Nanobody designs against a Streptomyces sigma factor-like helix-turn-helix DNA-binding protein

Target sequence: MCWRQATPLDAPGENPIGEEDRQLLILLVSGLKDEAIARQLGWSVRTMRRRMSRLLESLGAANRFQAGVIAARSGWL

Starting nanobody, numbered sequentially along the chain: QVQLQESGGGLVQPGGSLRLSCAASGSDLSDYNVGWYRQPPGKQREWVATIFSDGTTRYADSVKGRFAISRDNAKNTVYLQMNDLKPEDTAVYYCNAVRNGEESWGQGTQVTVSS

The predicted pose of the binder on its target:
Amino acid sequence: MCWRQATPLDAPGENPIGEEDRQLLILLVSGLKDEAIARQLGWSVRTMRRRMSRLLESLGAANRFQAGVIAARSGWL
Amino acid sequence: QVQLQESGGGLVQPGGSLRLSCAASGSDLSDYNVGWYRQPPGKQREWVATIFSDGTTRYADSVKGRFAISRDNAKNTVYLQMNDLKPEDTAVYYCNAVRNGEESWGQGTQVTVSS
């Protein structure tokens, strides 16, 4: 009889972000201007800023610097 | 510092295929986010596709299902496979690579889709 793993391999707090949010975080920590971030995602700058604001809120980050620190510590990058 | 060179452009009939290459030198491309862009005659440069450092991809709606971006780290190259080409795909195609505040562009390769 084989023992099953007790919990999923991905804990809730370490994998709640979607693919699009991860892509945005990758670009955020790349040190790009808003126009270049938006360009890499195929978005307008307005859309990019709206999505960035939602991402900061979901992470509990007060600013983009804090979001970058959270992403780095979480191993998402 | 990464240097980029596009190749694989040319003249092709509607419905045809081409594969563009974005070859990198001077740095390992594996950690970069790499995008393809195009500039149609008389129009502004527009985004086509991106492959991110985590291996995920995004595409412009106008090319979804016809174009595929991929990465070959052993060859330090990113590809854009273009299938079912249409006259509106005619443009100069550029790649760029982005990492840690660095953004580099290639010089472009012409793709012409004409009957």

All structures and binding effects were predicted by evaluating computer models of the interface, not measured.

The first design carried p.Asn100Asp/p.Gly101Phe in the nanobody's CDR3. Asn100 had grazed target Ser30, and Gly101 had shared a backbone hydrogen bond with it. Owing to these replacements, the predicted complex weakened sharply, and they were dropped. No reliable binding mode emerged; the new charge or the ring may have disturbed the loop's approach to Ser30.

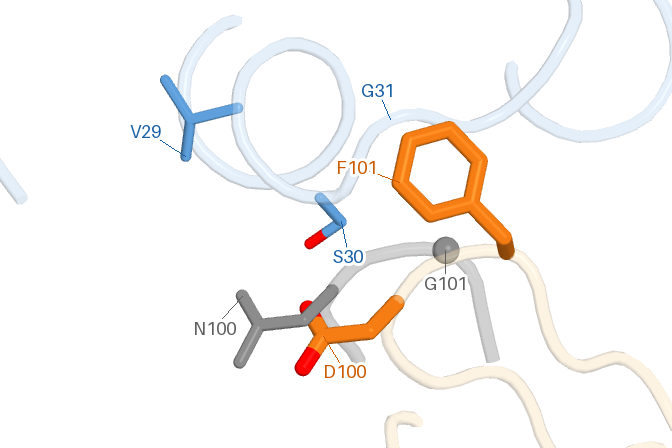
Close-up of p.Asn100Asp/p.Gly101Phe with target Val29, Ser30 and Gly31, showing old side chains in gray, new ones in orange and target residues in blue. These views use one predicted model apiece and draw its polar contacts as dashes; a bond that most other predictions lack is treated as absent in the text.

In p.Thr50Phe/p.Asn100Ser, the Asn100 replacement joined one at CDR2 Thr50, which had packed against target Gln40 and hydrogen-bonded to its backbone. Following these changes, the nanobody was predicted to bind far more weakly than the starting design. Its placement became uncertain, perhaps because phenylalanine is bulky and lacks threonine's hydroxyl.

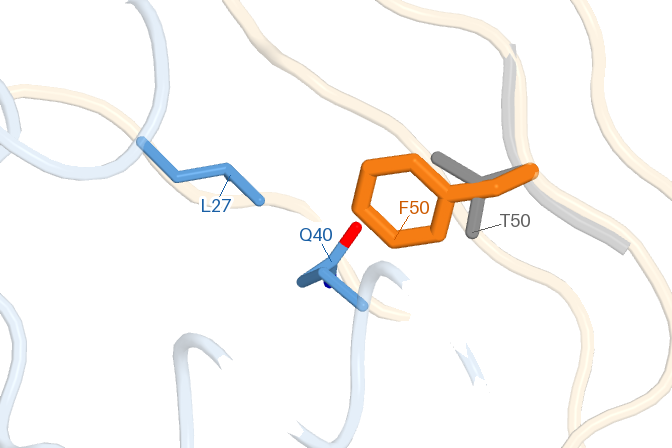
p.Thr50Phe on the earlier design's pose, with target Leu27 and Gln40.

Next came p.Ser53Gly/p.Thr56Ile/p.Asn100Asp. In CDR2, Ser53 had brushed target Ile26, while Thr56 had rested against Glu19 and hydrogen-bonded to Gln23. With these in place, modelled engagement of the target was far worse than for the starting design. No dependable contacts could be assigned, but isoleucine's inability to make that side-chain hydrogen bond was one possible cause.

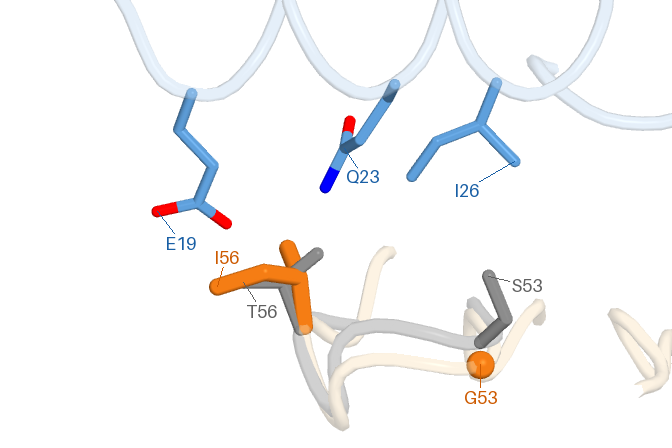
p.Ser53Gly/p.Thr56Ile on the earlier design's pose, with target Glu19, Gln23 and Ile26.

The design p.Asp54Gly/p.Asn100Asp removed a CDR2 side chain that had formed a salt bridge with target Arg22 and leaned on Ile26. Owing to this pair, the computed complex weakened greatly and had no settled arrangement. Glycine may have left Ile26 uncovered, though Asp100 could equally have been responsible.

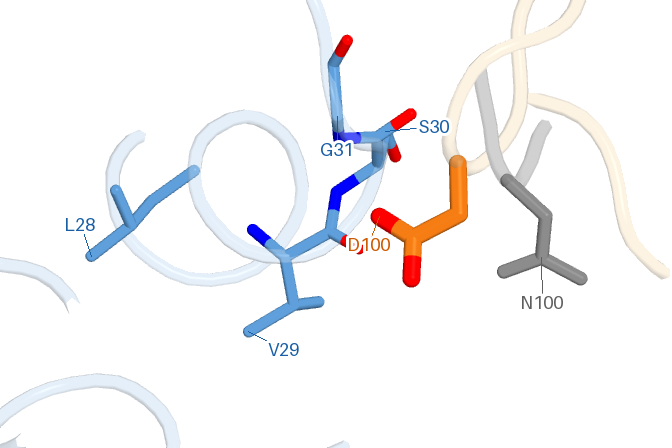
p.Asn100Asp on the earlier design's pose, with target Leu28 to Gly31.

With p.Phe52Ile/p.Ser53Glu, CDR2 changed at Phe52, which had lain against target Gln23, Leu27 and Leu41, and at its lightly touching neighbour. Following these replacements, predicted binding was much weaker, and the starting design remained the best so far. The model could not place the nanobody with confidence. Isoleucine may have covered the leucines less well than a ring, or glutamate may have sat poorly near hydrophobic Ile26.

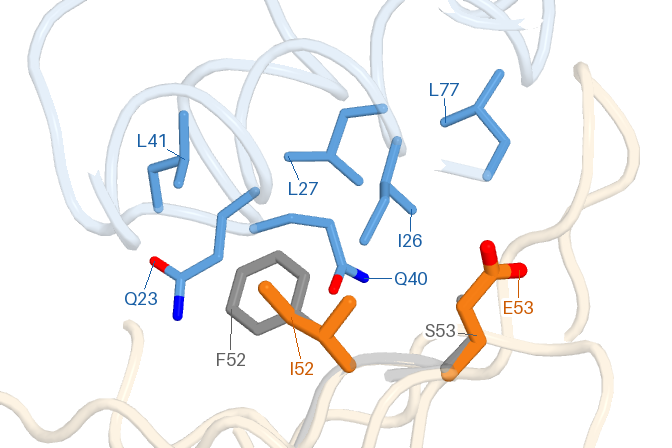
p.Phe52Ile/p.Ser53Glu on the earlier design's pose, with target Gln23, Ile26, Leu27 and Leu41.

The design p.Gly35Glu/p.Gly101Leu added side chains at Gly35 in CDR1, marginally in contact with target Gln40, and at Gly101, the backbone partner of Ser30. With both in place, the target was predicted to be engaged far less well. No clear docking was found, possibly because glutamate lacked room near Gln40 or leucine disturbed CDR3.

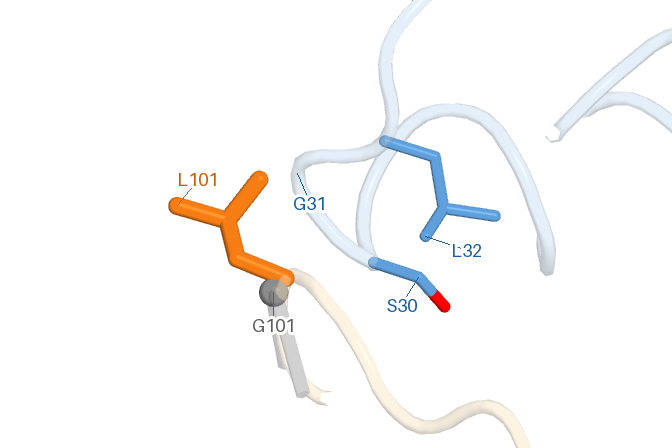
p.Gly101Leu on the earlier design's pose, with target Ser30, Gly31 and Leu32.

Conservative replacements made up p.Asp54Asn/p.Arg58Lys/p.Val98Ile. Asp54 had contacted target Arg22 and Ile26. Arg58 in CDR2 had formed a salt bridge with Glu20, touched Gln23 and hydrogen-bonded to the Leu41 backbone, while Val98 in CDR3 had packed against Leu32 and Gln40. Owing to this set, the predicted complex strengthened, and it became the best design so far. Asn54 kept Ile26 but lost the Arg22 salt bridge, which was evidently dispensable. Lys58 retained the salt bridge and hydrogen bond, packing against Glu20 and Leu41 instead of Gln23. Ile98 kept valine's partners, and framework Trp47 now reached target Gln40. Snugger packing may have helped, but no replacement could be credited alone.

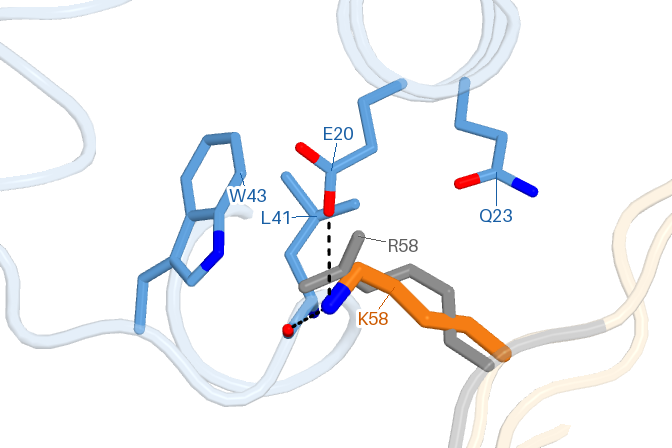
p.Arg58Lys with target Glu20, Gln23, Leu41 and Trp43.

Built on that design, p.Gly35Ser/p.Thr56Ile altered the glycine near target Gln40 and the threonine that met Glu19 and Gln23. Following the replacements, modelled binding was far weaker, with no trustworthy pose. This second setback with Ile56 suggested a need for a hydroxyl facing Gln23, although Ser35 might also have crowded the site.

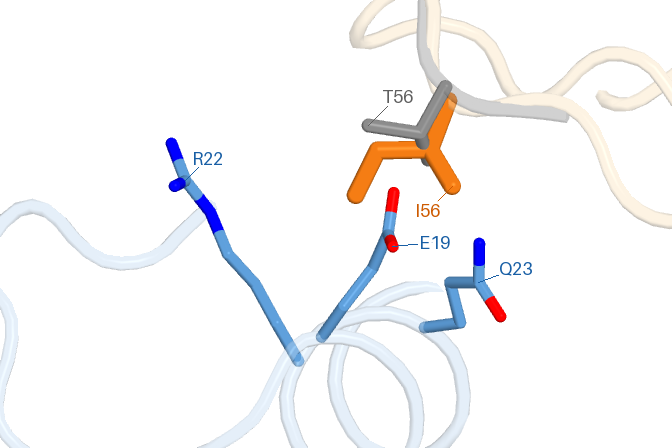
p.Thr56Ile on the earlier design's pose, with target Glu19, Arg22 and Gln23.

The design p.Ile98Val/p.Asn100Asp shortened the side chain against target Leu32 and Gln40 and replaced Asn100, which by then shared a backbone hydrogen bond with Ser30. With these in place, predicted engagement fell far below that of the best design so far. The interface was left undefined. Since Val98 had supported a pose originally, suspicion fell mainly on the negative charge of Asp100.

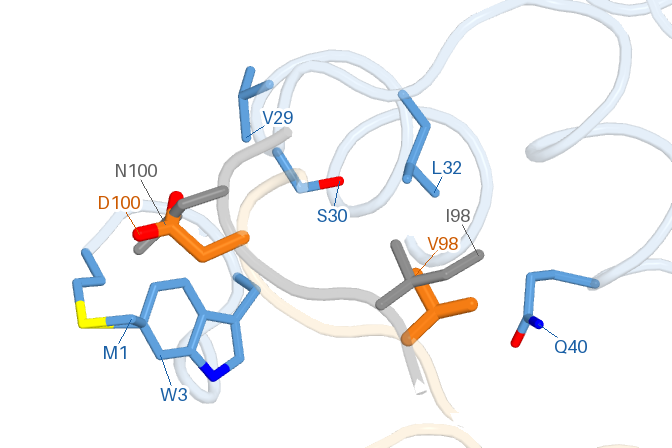
p.Ile98Val/p.Asn100Asp with target Val29, Ser30, Leu32 and Gln40.

In p.Val34Asp/p.Phe52Leu, CDR1 Val34 had only skimmed target Gln40, whereas Phe52 had covered Gln23, Leu27 and Leu41. Owing to these changes, the modelled complex weakened severely and lacked a credible geometry. Position 34 usually points into a nanobody's core, where a charge is costly, and leucine may have been an inadequate substitute for the ring.

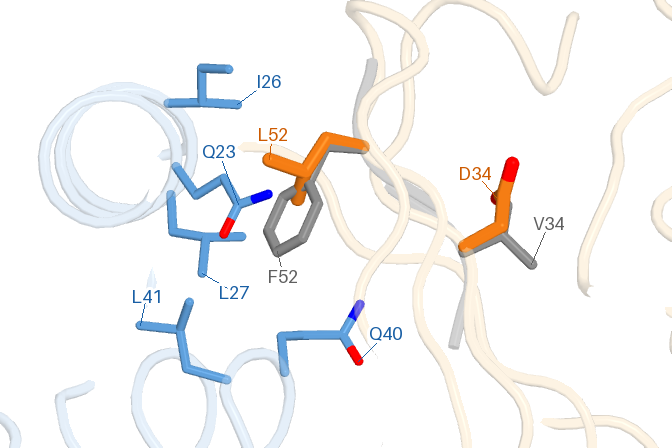
p.Val34Asp/p.Phe52Leu on the earlier design's pose, with target Gln23, Leu27, Gln40 and Leu41.

Then came p.Asn33Phe/p.Arg99Val. Asn33 in CDR1 had packed against target Leu27 and hydrogen-bonded to Ser30 and, through its own backbone, to Gln40; Arg99 in CDR3 had scarcely reached Ser30. Following these replacements, the nanobody was expected to bind much more weakly. Its position was unresolved, plausibly because a large ring could not reproduce asparagine's bond to Ser30.

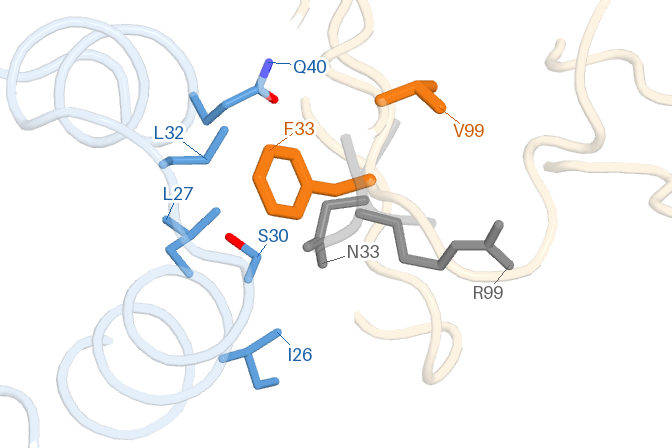
p.Asn33Phe/p.Arg99Val with target Leu27, Ser30, Leu32 and Gln40.

The design p.Ser53Thr/p.Arg99Phe changed residues that had made only glancing contact with target Ile26 and Ser30, respectively. With them in place, computed engagement was far worse than for the best design so far. No convincing pose resulted, and the slight original contacts did not explain why.

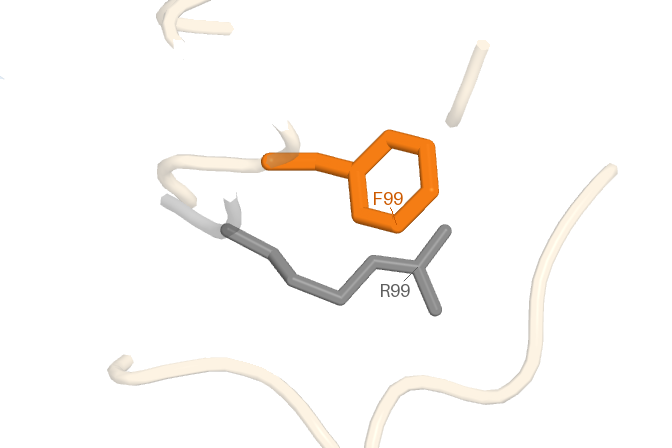
p.Arg99Phe on the earlier design's pose, with no target residue near enough to draw.

In p.Tyr32Asn/p.Thr56Ser, CDR1 Tyr32 had had no lasting target contact, while Thr56 had touched target Glu19 and hydrogen-bonded to Gln23. Owing to this pair, the predicted complex strengthened, and both were carried forward. Asn32 made no steady contact either, and Ser56 kept the Gln23 bond without the Glu19 packing. Elsewhere, nanobody Glu103 gained packing against target Ala36, while the Tyr37 hydrogen bond to target Gln40 and the Asn100 backbone bond to Ser30 disappeared. The contacts did not clearly explain the gain, but serine's acceptability fitted the idea that the hydroxyl mattered more than the methyl.

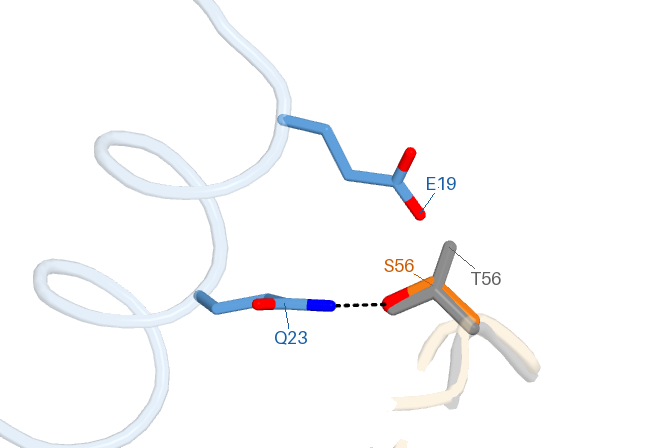
p.Thr56Ser with target Glu19 and Gln23.

The next design, p.Asn96Leu/p.Gly101Glu, replaced CDR3 residues that had hydrogen-bonded to target Gln40 and the Ser30 backbone, respectively. Following these changes, predicted binding was far weaker than for the best design so far. No well-defined complex appeared. Leucine may have deprived Gln40 of a polar partner, and glutamate may have unsettled the loop.

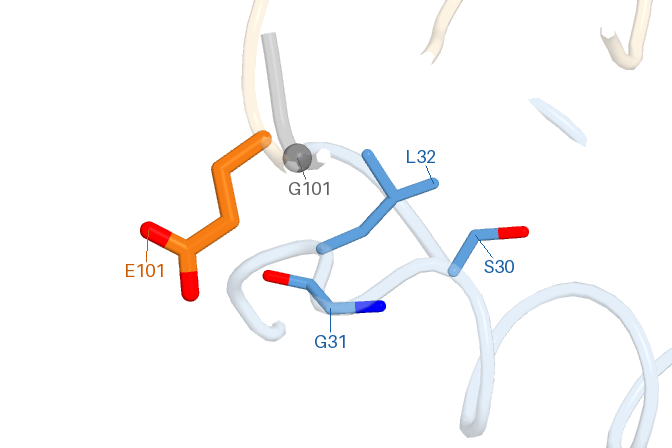
p.Gly101Glu with target Ser30, Gly31 and Leu32.

In p.Lys58Arg/p.Gly101His, Lys58 had held target Glu20 and Leu41, and Gly101 the Ser30 backbone. With these replacements in place, the target was predicted to be engaged less well, and neither was kept. Arg58 preserved lysine's contacts and added target Trp43. His101 retained the Ser30 bond, packed against Gly31 and hydrogen-bonded to its backbone, so a side chain could fit here. However, nanobody Tyr37 lost its hydrogen bond to the target Arg39 backbone, and Glu103 lost its Ala36 packing. The larger residues may have shifted the nanobody at the expense of those contacts.

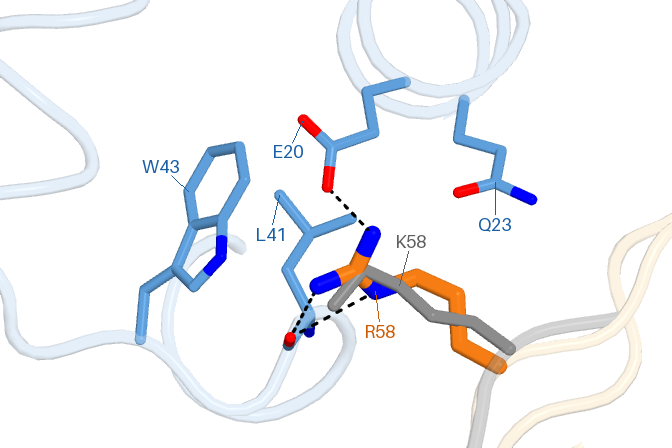
p.Lys58Arg with target Glu20, Gln23, Leu41 and Trp43.

The design p.Phe52Asn/p.Lys58Ser/p.Glu103Ile reached across the interface. Phe52 had covered target Gln23, Ile26, Leu27 and Leu41; Lys58 had paired with Glu20 and bonded to Leu41; and CDR3 Glu103 had touched Ala36 and paired with Arg39. Owing to these replacements, the computed complex weakened drastically, leaving no reliable pose. Removing the aromatic ring along with the salt bridges probably cost too much.

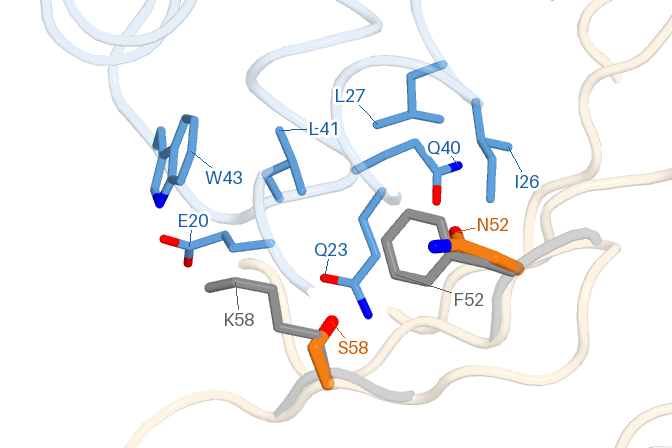
p.Phe52Asn/p.Lys58Ser on the earlier design's pose, with target Glu20, Gln23, Ile26, Leu27 and Leu41.

In p.Gly35Asn/p.Phe52Gln/p.Thr57His, Gly35 had lain just within reach of target Gln40, Phe52 had covered the Leu27 and Leu41 patch, and the backbone of CDR2 Thr57 had hydrogen-bonded to Gln23. Following these changes, modelled binding was much weaker, and the docking was uncertain. Polar glutamine probably suited the hydrophobic patch poorly, though the other replacements may have contributed.

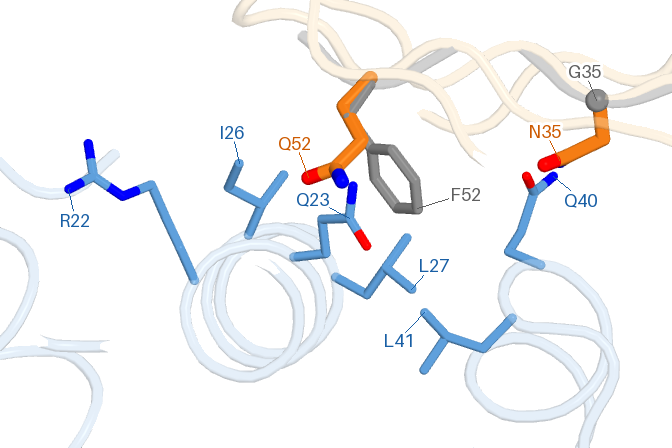
p.Gly35Asn/p.Phe52Gln on the earlier design's pose, with target Gln23, Leu27, Gln40 and Leu41.

The design p.Leu29Ser/p.Val34Thr altered CDR1, where Leu29 had made no persistent target contact and Val34 had grazed target Gln40. With these in place, predicted engagement was better, making this the best design so far. Ser29 and Thr34 behaved like their predecessors, so the contacts left the gain unexplained. Threonine, unlike aspartate, is uncharged and shaped like valine, which may explain why it was tolerated.

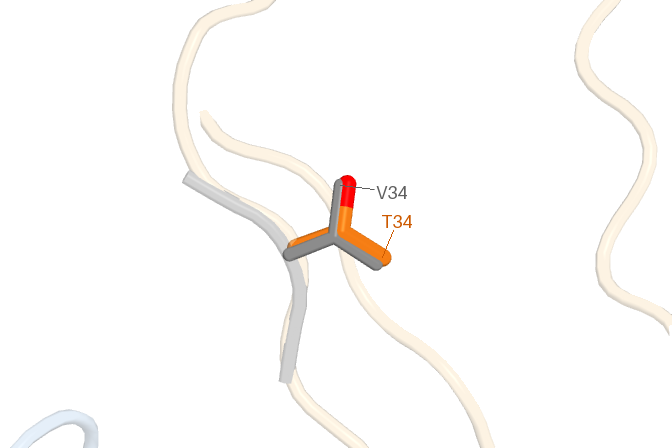
p.Val34Thr, with no target residue near enough to draw.

In p.Thr34Pro/p.Phe52Leu/p.Ile98Ala, Thr34 had brushed target Gln40, Phe52 had packed against Gln23, Leu27 and Leu41, and Ile98 against Leu32 and Gln40. Owing to these replacements, the predicted complex weakened greatly, and they were discarded. No dependable pose remained. Proline may have distorted the strand, while the smaller residues at 52 and 98 probably covered less hydrophobic surface.

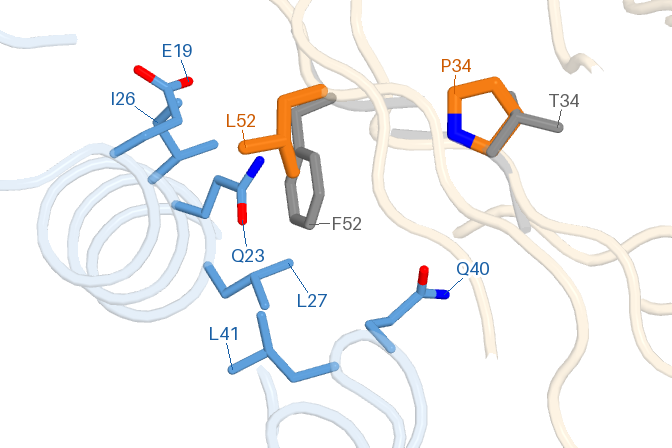
p.Thr34Pro/p.Phe52Leu on the earlier design's pose, with target Gln23, Leu27, Gln40 and Leu41.

The best design overall carried p.Leu29Ser/p.Tyr32Asn/p.Val34Thr/p.Asp54Asn/p.Thr56Ser/p.Arg58Lys/p.Val98Ile. It had a confidently modelled interface and was predicted to bind far better than the starting nanobody.

Final sequence: QVQLQESGGGLVQPGGSLRLSCAASGSDSSDNNTGWYRQPPGKQREWVATIFSNGSTKYADSVKGRFAISRDNAKNTVYLQMNDLKPEDTAVYYCNAIRNGEESWGQGTQVTVSS

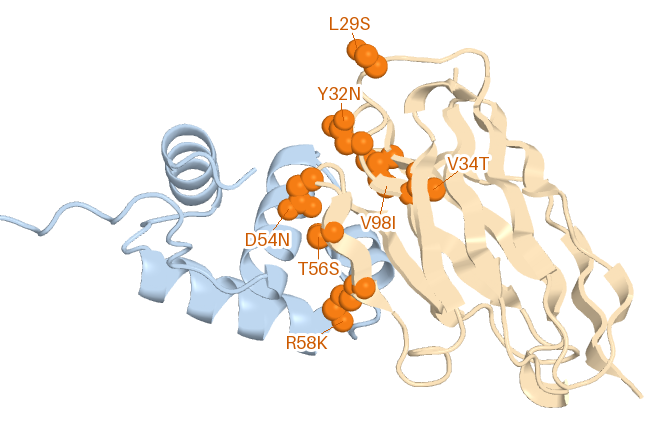
The whole final complex, with the target pale blue, the nanobody pale orange and side chains differing from the start as orange spheres.

The predictions favored covering the target's hydrophobic residues while pairing the polar groups around them. Nanobody Phe52 lay over target Gln23, Leu27 and Leu41, Ile98 over Leu32 and Gln40, and Asn54 against Ile26. Target Gln40 took hydrogen bonds from the small polar Thr50 and Asn96 and from framework Trp47. A hydroxyl at nanobody position 56 suited target Gln23, while Asn33 and the Gly101 backbone held Ser30. Opposite charges completed the site: Lys58 faced target Glu20, and Glu103 faced Arg39, against which framework Tyr37 and Trp105 also packed.

Because replacements always came in groups, the cautions were inferences. The predictions disfavored designs that replaced Phe52, added a side chain at 35 or 101, or put aspartate at 100, isoleucine at 56, a hydrophobic residue at 33, 50, 96 or 99, or aspartate or proline at 34. They favored modest changes at contacting positions that kept the hydrophobic cover and the hydrogen-bonding groups.